The surface this nanobody covers is a greasy helical stretch, together with the neighbouring strands and loops, on a PPOX class F420-dependent oxidoreductase from Nitrososphaerota. All structures and binding effects here are computational predictions, and none comes from experimental measurement.

Target sequence: MNLNLFNKILDSKTINLTTYRKSGDAVHTPVWVVTDGTLGYVSTSKSAGKVKRIKNNHNAIIAPCTNSGKITGGKIEIKAEVMELSHTDYKIIDKKFKTKYNLLYIIMKFFRQTGSYGKSEIIMLKEK

Starting nanobody: QVQLQESGGGLVQAGGSLRLSCAASGRTSSLDIMGWFRQAPGKEREFVAAVRLSDGSTYYADSVKGRFTISRDNAKNTVFLQMNSLKPEDTAVYYCAGFTIRRGGDVLDLVTYWGKGTQVTVSS

This is the structural model for those sequences.
Amino acid sequence: MNLNLFNKILDSKTINLTTYRKSGDAVHTPVWVVTDGTLGYVSTSKSAGKVKRIKNNHNAIIAPCTNSGKITGGKIEIKAEVMELSHTDYKIIDKKFKTKYNLLYIIMKFFRQTGSYGKSEIIMLKEK
Amino acid sequence: QVQLQESGGGLVQAGGSLRLSCAASGRTSSLDIMGWFRQAPGKEREFVAAVRLSDGSTYYADSVKGRFTISRDNAKNTVFLQMNSLKPEDTAVYYCAGFTIRRGGDVLDLVTYWGKGTQVTVSS
């Protein structure tokens, strides 16, 4: 089975998620991502700038990258949406992050400081 | 570099308690998080508990919540794991871990330090 570029990128450890300011300026952010085989999901802080940018402009680009954000493979244009998810949906996505990143995900959640972190936002990534 | 040394392991009957200690030495000011992991024979190493050294906040694996308590000394060079109500399934080699976070946020880049481990055996 040939995976398309979208699915191949979602299998990467780290992807560069490019989002846009109202000015049109690109902002490149390294993120972790999980997939259900059809869609990508990114967990981030509710207050993250990428959340605001995506609410304003659903056009985005993804590519594989290093942890510092240096692109290492081909890019694809995608649509990104901030999701309103049920408690059950959050648990399913959280479990996928635990499976893919294991210890690193546990440490990342802990690092995000429980007092101000409150609740994650999920960004859904889909093919155009 | 950081070196970690565990102590306090041993044999205890089910229902009993043990207190593990982990002393950090070397460039300990670079540590952001210290914690405990364990590995039973034939199983993968699993997370037990962690403490953030900057503010003392803690996190526990579900399997140990309410029974285990992680704490630290005032100098933030030693962490402790108080293990109460021990069960045979808690039998494992317990490893101290230290983490230096070089990059945080939505992607984690860190340096990990491991101790040598200390055996905890809980008999029924």
């Amino acid at each position: 089975m040939n995976l398309n570029l979208f699915n191949k990128i979602l299998d990467s450890k780290t992807i560069n998620l490019t989002t846009y300011r109202k000015s049109g300026d690109a902002v490149h952010t390294p993120v972790w991502v999980v997939t259900d085989g059809t869609l990508g999901y990114v967990s981030t802080s509710k207050s993250a700038g990428k959340v605001k940018r995506i609410k304003n402009n659903h056009n985005a680009i993804i590519a594989p990258c290093t942890n510092s954000g240096k692109i290492t493979g081909g890019k694809i244009e995608i649509k990104a949406e901030v999701m309103e998810l049920s408690h059950t949906d959050y648990k399913i996505i959280d479990k996928k992050f635990k499976t893919k990143y294991n210890l690193l995900y546990i440490i990342m959640k802990f690092f995000r400081q429980t007092g101000s972190y409150g609740k994650s936002e999920i960004i859904m990534l889909k093919e155009k | 570099q950081v070196q970690l040394q565990e102590s306090g392991g041993g044999l205890v009957q089910a229902g009993g308690s043990l207190r593990l200690s982990c002393a950090a030495s070397g460039r300990t000011s670079s540590l952001d998080i210290m914690g405990w992991f364990r590995q039973a024979p034939g199983k993968e190493r699993e997370f037990v508990a962690a403490v953030r050294l900057s503010d003392g906040s803690t996190y526990y694996a579900d399997s140990v919540k309410g029974r285990f308590t992680i704490s630290r000394d005032n100098a933030k060079n030693t962490v402790f794991l108080q293990m109460n109500s021990l069960k045979p399934e808690d039998t494992a080699v317990y490893y101290c871990a230290g983490f230096t976070i070089r990059r945080g946020g939505d992607v984690l880049d860190l340096v990990t330090y491991w101790g040598k481990g200390t055996q905890v055996t809980v008999s029924s």

Numbering runs sequentially along each chain rather than following an antibody scheme. Initially, the binder's CDR1, CDR2 and framework lie against the target's helical Leu103, Ile106, Phe110 and Phe111. CDR3 covers more of that stretch and reaches the target's Trp32, Thr44, Lys50 and Asn67. Every edit is made to the binder, on the current lead.

Round 1 is p.Ile33Thr/p.Tyr59Glu/p.Asp106Glu/p.Leu108Met. Ile33 (CDR1) and Tyr59 (CDR2) rest on the target's Phe110. In CDR3, Asp106 touches target Val31, hydrogen-bonds to Thr44 and forms salt bridges with Lys50 and Arg112, while Leu108 meets target Trp32, Ile107 and Met108. Predicted affinity is lower, and no reliable pose emerges. Surrounding a phenyl ring with more polar groups may be costly, but the edits cannot be separated.

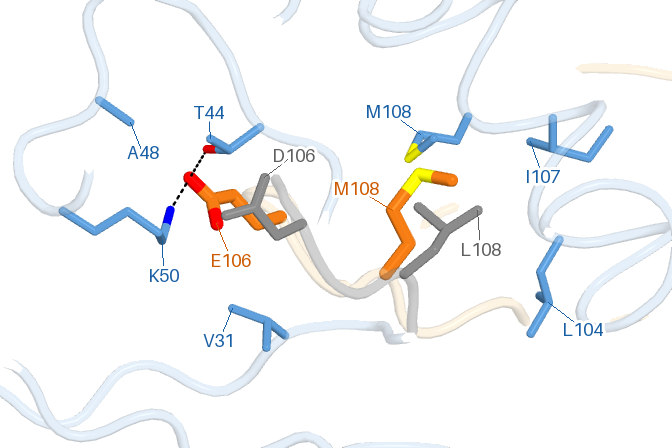
The p.Asp106Glu/p.Leu108Met edits near target Thr44, Lys50 and Met108, with old side chains gray, new ones orange and target residues blue. Only one of the repeated predictions is pictured each time, with dashes for its possible hydrogen bonds; some don't hold up in repeat predictions, and the text doesn't count them.

Round 2 tries p.Val51Leu/p.Phe99Leu/p.Gly105Ser/p.Leu108Pro. Val51 (CDR2) grazes target Phe110, and Gly105 (CDR3) grazes target Met108 and Arg112. Phe99 (CDR3) shares target Ile107 with Leu108. This variant is predicted to bind more weakly, and its placement is uncertain. Proline could both distort the loop and strip away hydrophobic contact.

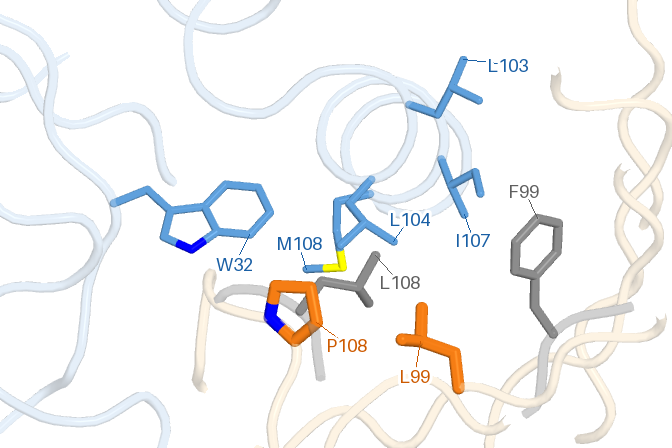
The p.Phe99Leu/p.Leu108Pro edits beside target Trp32, Ile107 and Met108.

In round 3, p.Ile101Val shortens a CDR3 side chain lying on target Phe111. Predicted affinity is about the same, so the lead stands. Valine still reaches the ring, suggesting the extra carbon is dispensable.

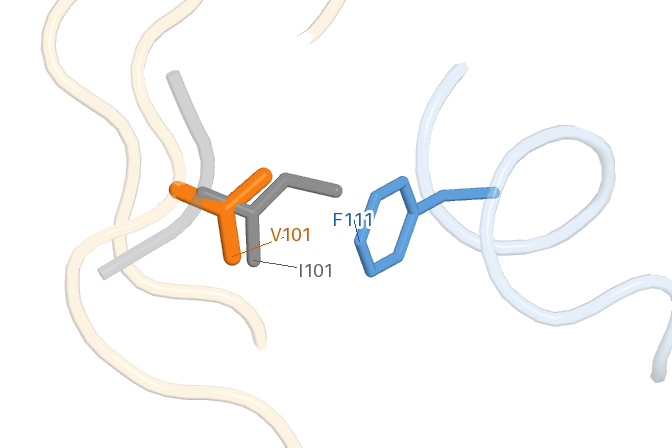
The p.Ile101Val edit against target Phe111.

Round 4 makes p.Gly104Asp/p.Leu110Tyr in CDR3, where Gly104 brushes target Phe111 and Leu110 nestles against target Leu104 and Ile107. Weaker binding is predicted, without a trustworthy structure. Tyrosine may be too bulky for that aliphatic patch, or the added charge may be unwelcome.

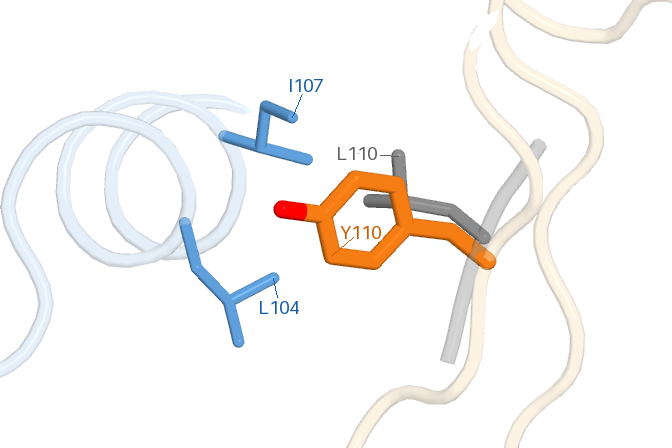
The p.Leu110Tyr edit beside target Leu104 and Ile107.

Round 5 takes the same glycine at the edge of target Phe111 and applies p.Gly104Asn. Predicted affinity hardly moves, and the edit is not kept. Asparagine hydrogen-bonds to the backbone of target Asn67, and the binder's Ile33 picks up target Ile107. The new bond may only repay the cost of taking the amide out of water.

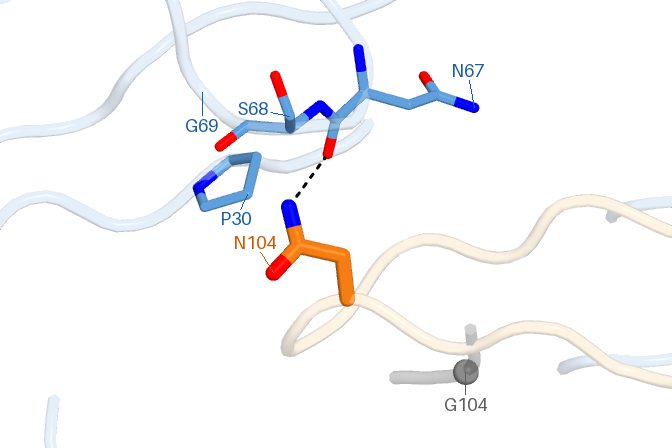
The p.Gly104Asn edit near target Asn67 and Ser68, with the old binder laid onto the new pose.

Round 6 combines p.Ile33Met/p.Tyr59His/p.Ile101Tyr/p.Asp106Gln. Ile33 and Tyr59 contact target Phe110, Ile101 contacts target Phe111, and Asp106 pairs with target Lys50 and Arg112. The result is lower predicted affinity and an unresolved pose. Neutral glutamine cannot form salt bridges, which is one plausible cause alongside altered packing on the rings.

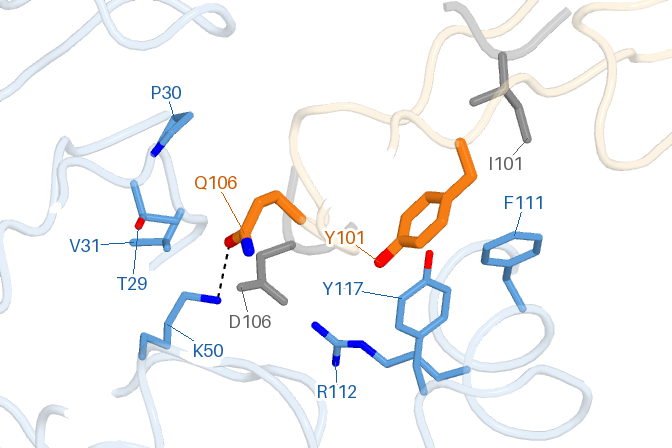
The p.Ile101Tyr/p.Asp106Gln edits near target Lys50, Phe111 and Arg112.

Round 7 isolates p.Asp106Glu, at the acid touching target Val31, Thr44, Lys50 and Arg112. It is predicted to bind about as tightly as the current lead, which stays. Glutamate loses Val31 but preserves the hydrogen bond and salt bridges. Chain length therefore seems negotiable, and this edit alone is unlikely to explain round 1.

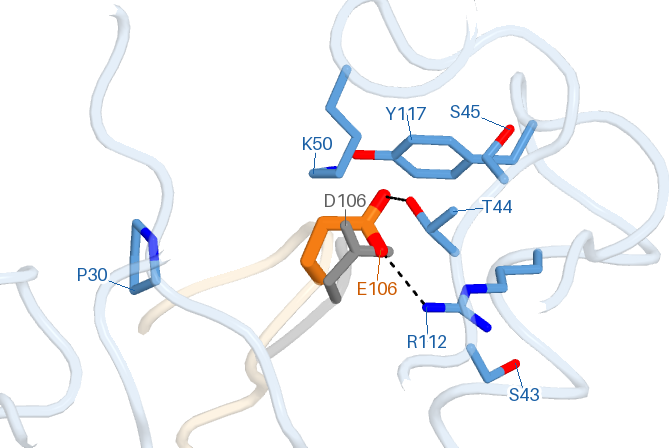
The p.Asp106Glu edit among target Thr44, Lys50 and Arg112.

Round 8 brings p.Arg52Asn/p.Ile101Arg/p.Arg103Lys/p.Asp106Ser. Arg52 (CDR2) and Ile101 lean on target Phe111, with Arg52 also hydrogen-bonding to its backbone. Arg103 (CDR3) bonds to the backbone of target Asn67, and Asp106 supplies the salt bridges. Predicted affinity falls, and the model cannot place the binder with confidence. Removing an acid and adding a base near a positive patch could cause repulsion.

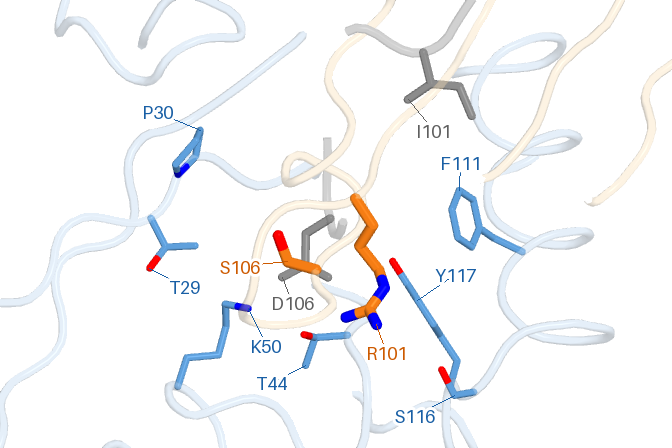
The p.Ile101Arg/p.Asp106Ser edits near target Thr44, Lys50 and Phe111.

For round 9, the edits are p.Gly105Gln/p.Val107Lys in CDR3. Gly105 skims target Met108 and Arg112, while Val107 tucks among target Pro30, Val31, Trp32 and Asn67. The pair is predicted to bind more weakly, with no dependable pose. A long, charged lysine probably suits this mostly nonpolar niche poorly, though glutamine could also crowd the loop.

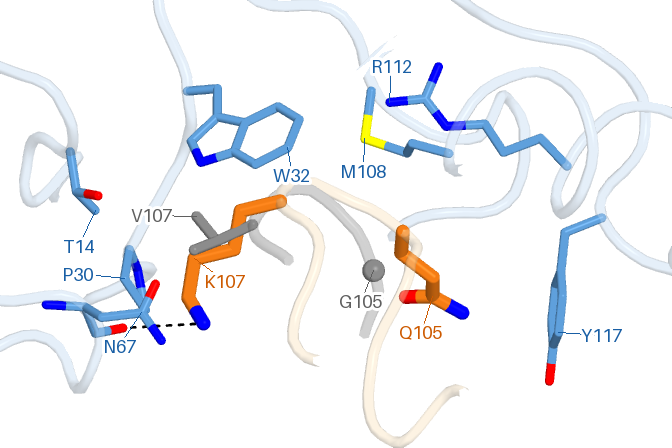
The p.Gly105Gln/p.Val107Lys edits near target Pro30, Trp32 and Arg112.

Round 10, p.Tyr59Phe, removes the hydroxyl from a ring resting on target Phe110. Predicted affinity is essentially unchanged, and tyrosine stays. Phenylalanine keeps the contact, so the ring appears to do the work.

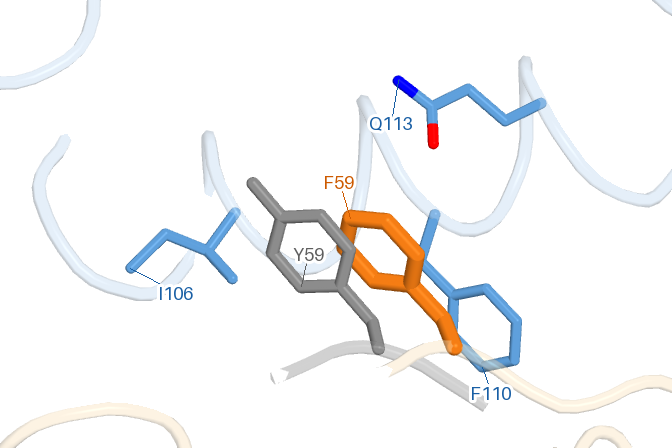
The p.Tyr59Phe edit beside target Ile106, Phe110 and Gln113.

Round 11 is p.Arg103Phe/p.Gly104Val, replacing the arginine bonded to target Asn67 and the glycine skirting target Phe111. The prediction shows no real change in affinity, so neither is adopted. The new phenylalanine lies on target Met108 and Phe111, and the valine on target Ser68. Elsewhere, binder Ile101 gains target Ile107, binder Leu110 gains target Leu103, and binder Asp106 forms a backbone hydrogen bond with target Pro30. These additions may simply offset the arginine's lost bond.

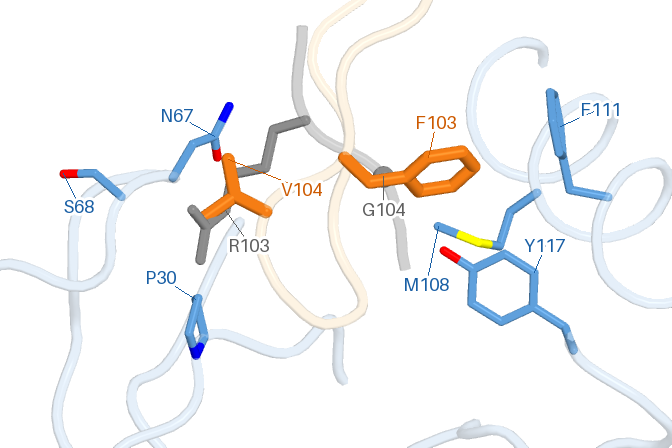
The p.Arg103Phe/p.Gly104Val edits near target Ser68, Met108 and Phe111.

Round 12 tests p.Asp32Thr/p.Ile33Val/p.Ala50Pro/p.Gly104Asn. Asp32 (CDR1) has no lasting contact, Ile33 and Ala50 (CDR2) touch target Phe110, and Gly104 borders target Phe111. Predicted affinity is higher, and this becomes the current lead. Valine and proline hold on to Phe110, threonine just reaches Phe111, and asparagine again bonds to the backbone of target Asn67. The binder's Leu108 backbone and Asp109 now also hydrogen-bond to Asn67, while binder Arg103 meets target Met108. CDR3 may be better seated, but since p.Gly104Asn alone made no difference, the gain probably needs some of the other edits.

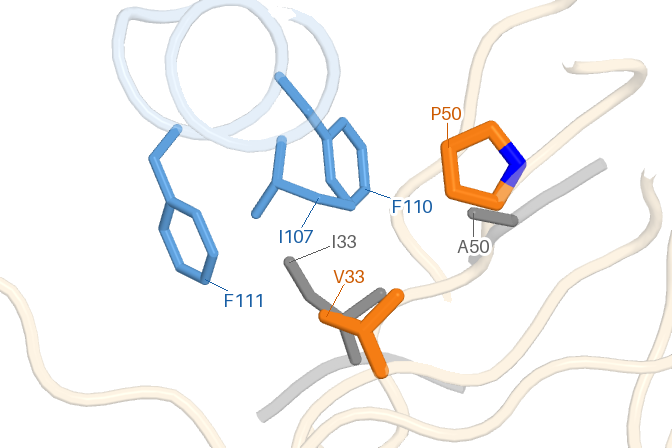
The p.Ile33Val/p.Ala50Pro edits beside target Ile107, Phe110 and Phe111.

Round 13 applies p.Phe99Glu/p.Leu110Ile. Both original residues now cover target Leu103 and Ile107, and Leu110 also touches target Leu104. This design is predicted to bind much more weakly, and no convincing complex forms. Putting a carboxylate against a greasy helix is the likelier culprit, although isoleucine's different branching may contribute.

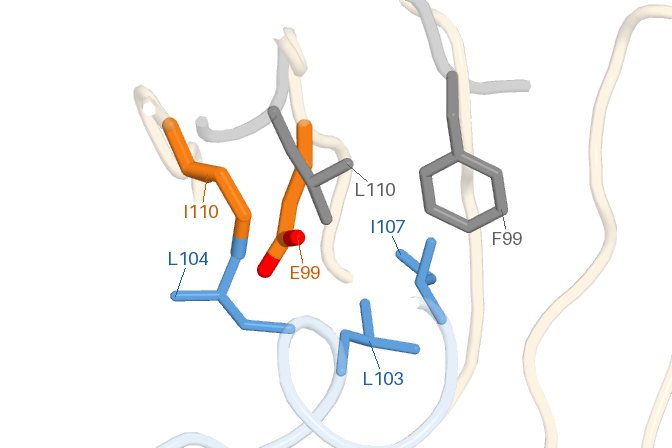
The p.Phe99Glu/p.Leu110Ile edits by target Leu103, Leu104 and Ile107.

In round 14, p.Thr100Val/p.Ile101Val changes a CDR3 threonine with no persistent contact and the isoleucine on target Ile107 and Phe111. Tighter binding is predicted, and both edits carry forward. Val100 stays off the target, Val101 retains Phe111, and binder Tyr59 gains a hydrogen bond to the backbone of target Ile106. Because p.Ile101Val was neutral earlier, Val100 may help by supporting the loop, though the background has changed too.

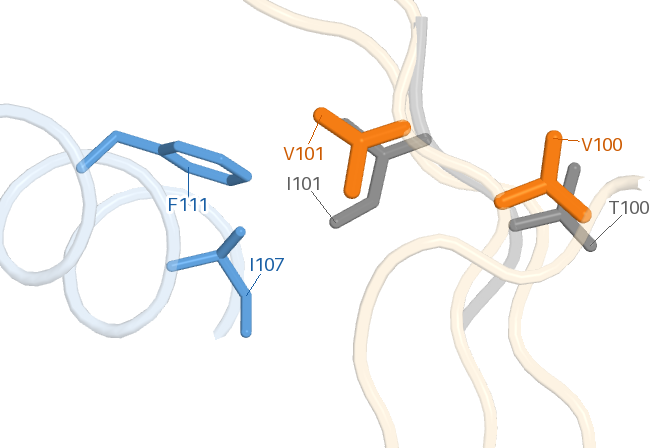
The p.Thr100Val/p.Ile101Val edits near target Ile107 and Phe111.

Round 15, p.Asp55Ser, alters a CDR2 residue that makes no steady contact with the target. Predicted affinity rises, making this the current lead. Serine is equally detached, while binder Tyr59 trades its bond to target Ile106 for packing on target Gln113. The contacts do not really explain the gain, which might reflect a shift in CDR2.

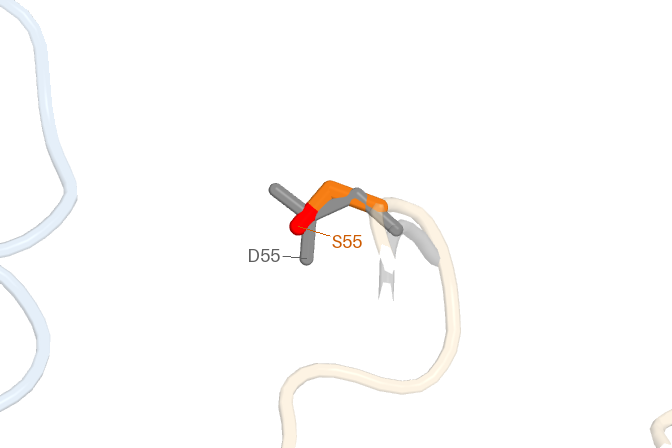
The p.Asp55Ser edit, with no target residue close enough to be drawn.

Round 16 pairs p.Tyr59Gln/p.Val107Tyr. Tyr59 lies on target Phe110 and Gln113, and Val107 fills the niche of target Pro30, Val31, Trp32 and Asn67. Predicted affinity is far lower. The binder shifts, with glutamine keeping only Phe110 and the new tyrosine only Pro30. Binder Val33 and Arg103 lose target Phe111, and Arg103 also loses target Met108, despite fresh contacts on target Leu103 and Ile107. Tyrosine may be too large for the niche, but losing the ring at binder position 59 could matter too.

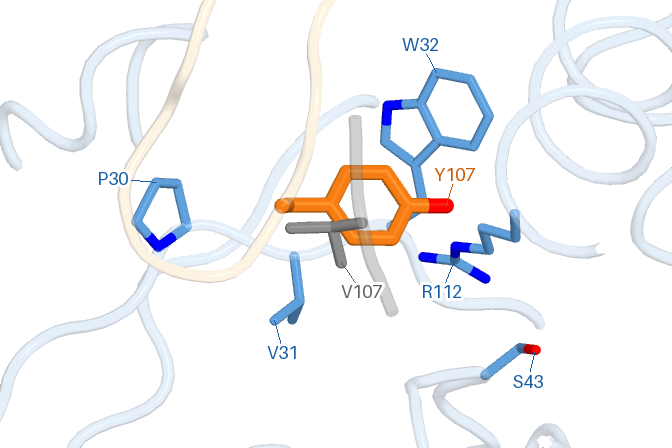
The p.Val107Tyr edit near target Pro30, Val31 and Trp32, with the old binder laid onto the new pose.

Round 17 is p.Arg52Tyr/p.Thr58Ser/p.Asn104Gln/p.Asp106Met. Arg52 rests on target Phe110 and Phe111, and Thr58 (CDR2) lightly touches target Phe110 and Thr114. Asn104 bonds to target Asn67, and Asp106 engages target Thr44, Lys50 and Arg112. Much weaker binding is predicted, leaving the pose undetermined. Methionine cannot replace the acid's salt bridges, a likely factor though not an isolated one.

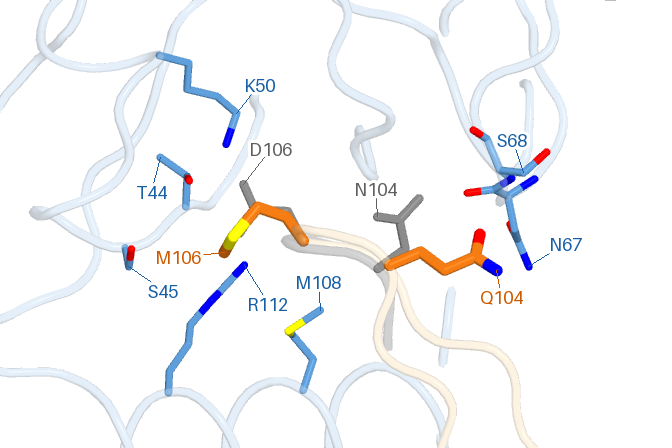
The p.Asn104Gln/p.Asp106Met edits near target Thr44, Lys50, Asn67 and Arg112.

The best design overall comes from round 15 and carries p.Asp32Thr/p.Ile33Val/p.Ala50Pro/p.Asp55Ser/p.Thr100Val/p.Ile101Val/p.Gly104Asn. It is predicted to bind far more tightly than the start, with a confidently modelled interface.

Final nanobody: QVQLQESGGGLVQAGGSLRLSCAASGRTSSLTVMGWFRQAPGKEREFVAPVRLSSGSTYYADSVKGRFTISRDNAKNTVFLQMNSLKPEDTAVYYCAGFVVRRNGDVLDLVTYWGKGTQVTVSS

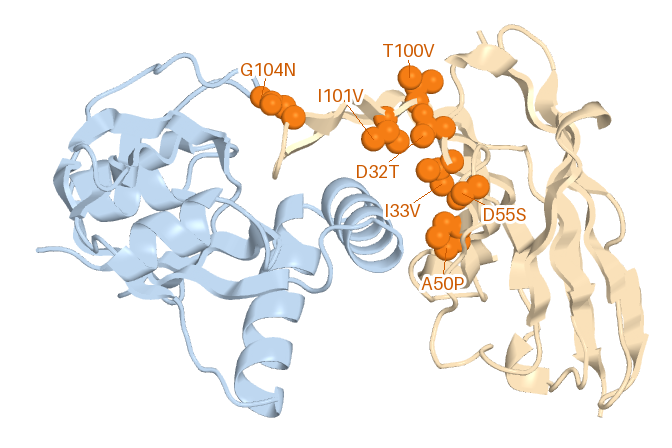
The whole final complex, with the target pale blue, the binder pale orange and side chains that differ from the start as orange spheres.

The predictions favor nonpolar cover for the target's helical face. Binder Phe37, Phe47, Phe99, Leu108 and Leu110 together shield target Leu103, Leu104, Ile106, Ile107 and Met108. Around target Phe110 and Phe111, the best design uses compact Val33, Pro50 and Val101, along with Arg52 and an aromatic ring at binder position 59.

At the polar edge, the predictions favor an acid at binder position 106, either Asp or Glu, facing target Thr44, Lys50 and Arg112. Small, nonpolar binder Val107 suits the niche by target Trp32. Binder Asn104 and Asp109 hydrogen-bond to target Asn67, and Asp109 also pairs with target Lys13. Away from the contacts, Ser is favored over Asp at binder position 55.

The changes to avoid are neutralizing binder position 106, putting charge on the greasy helix, and placing bulky or charged side chains at binder position 107. Each appears only alongside other edits, so these cautions are inferences from the predictions.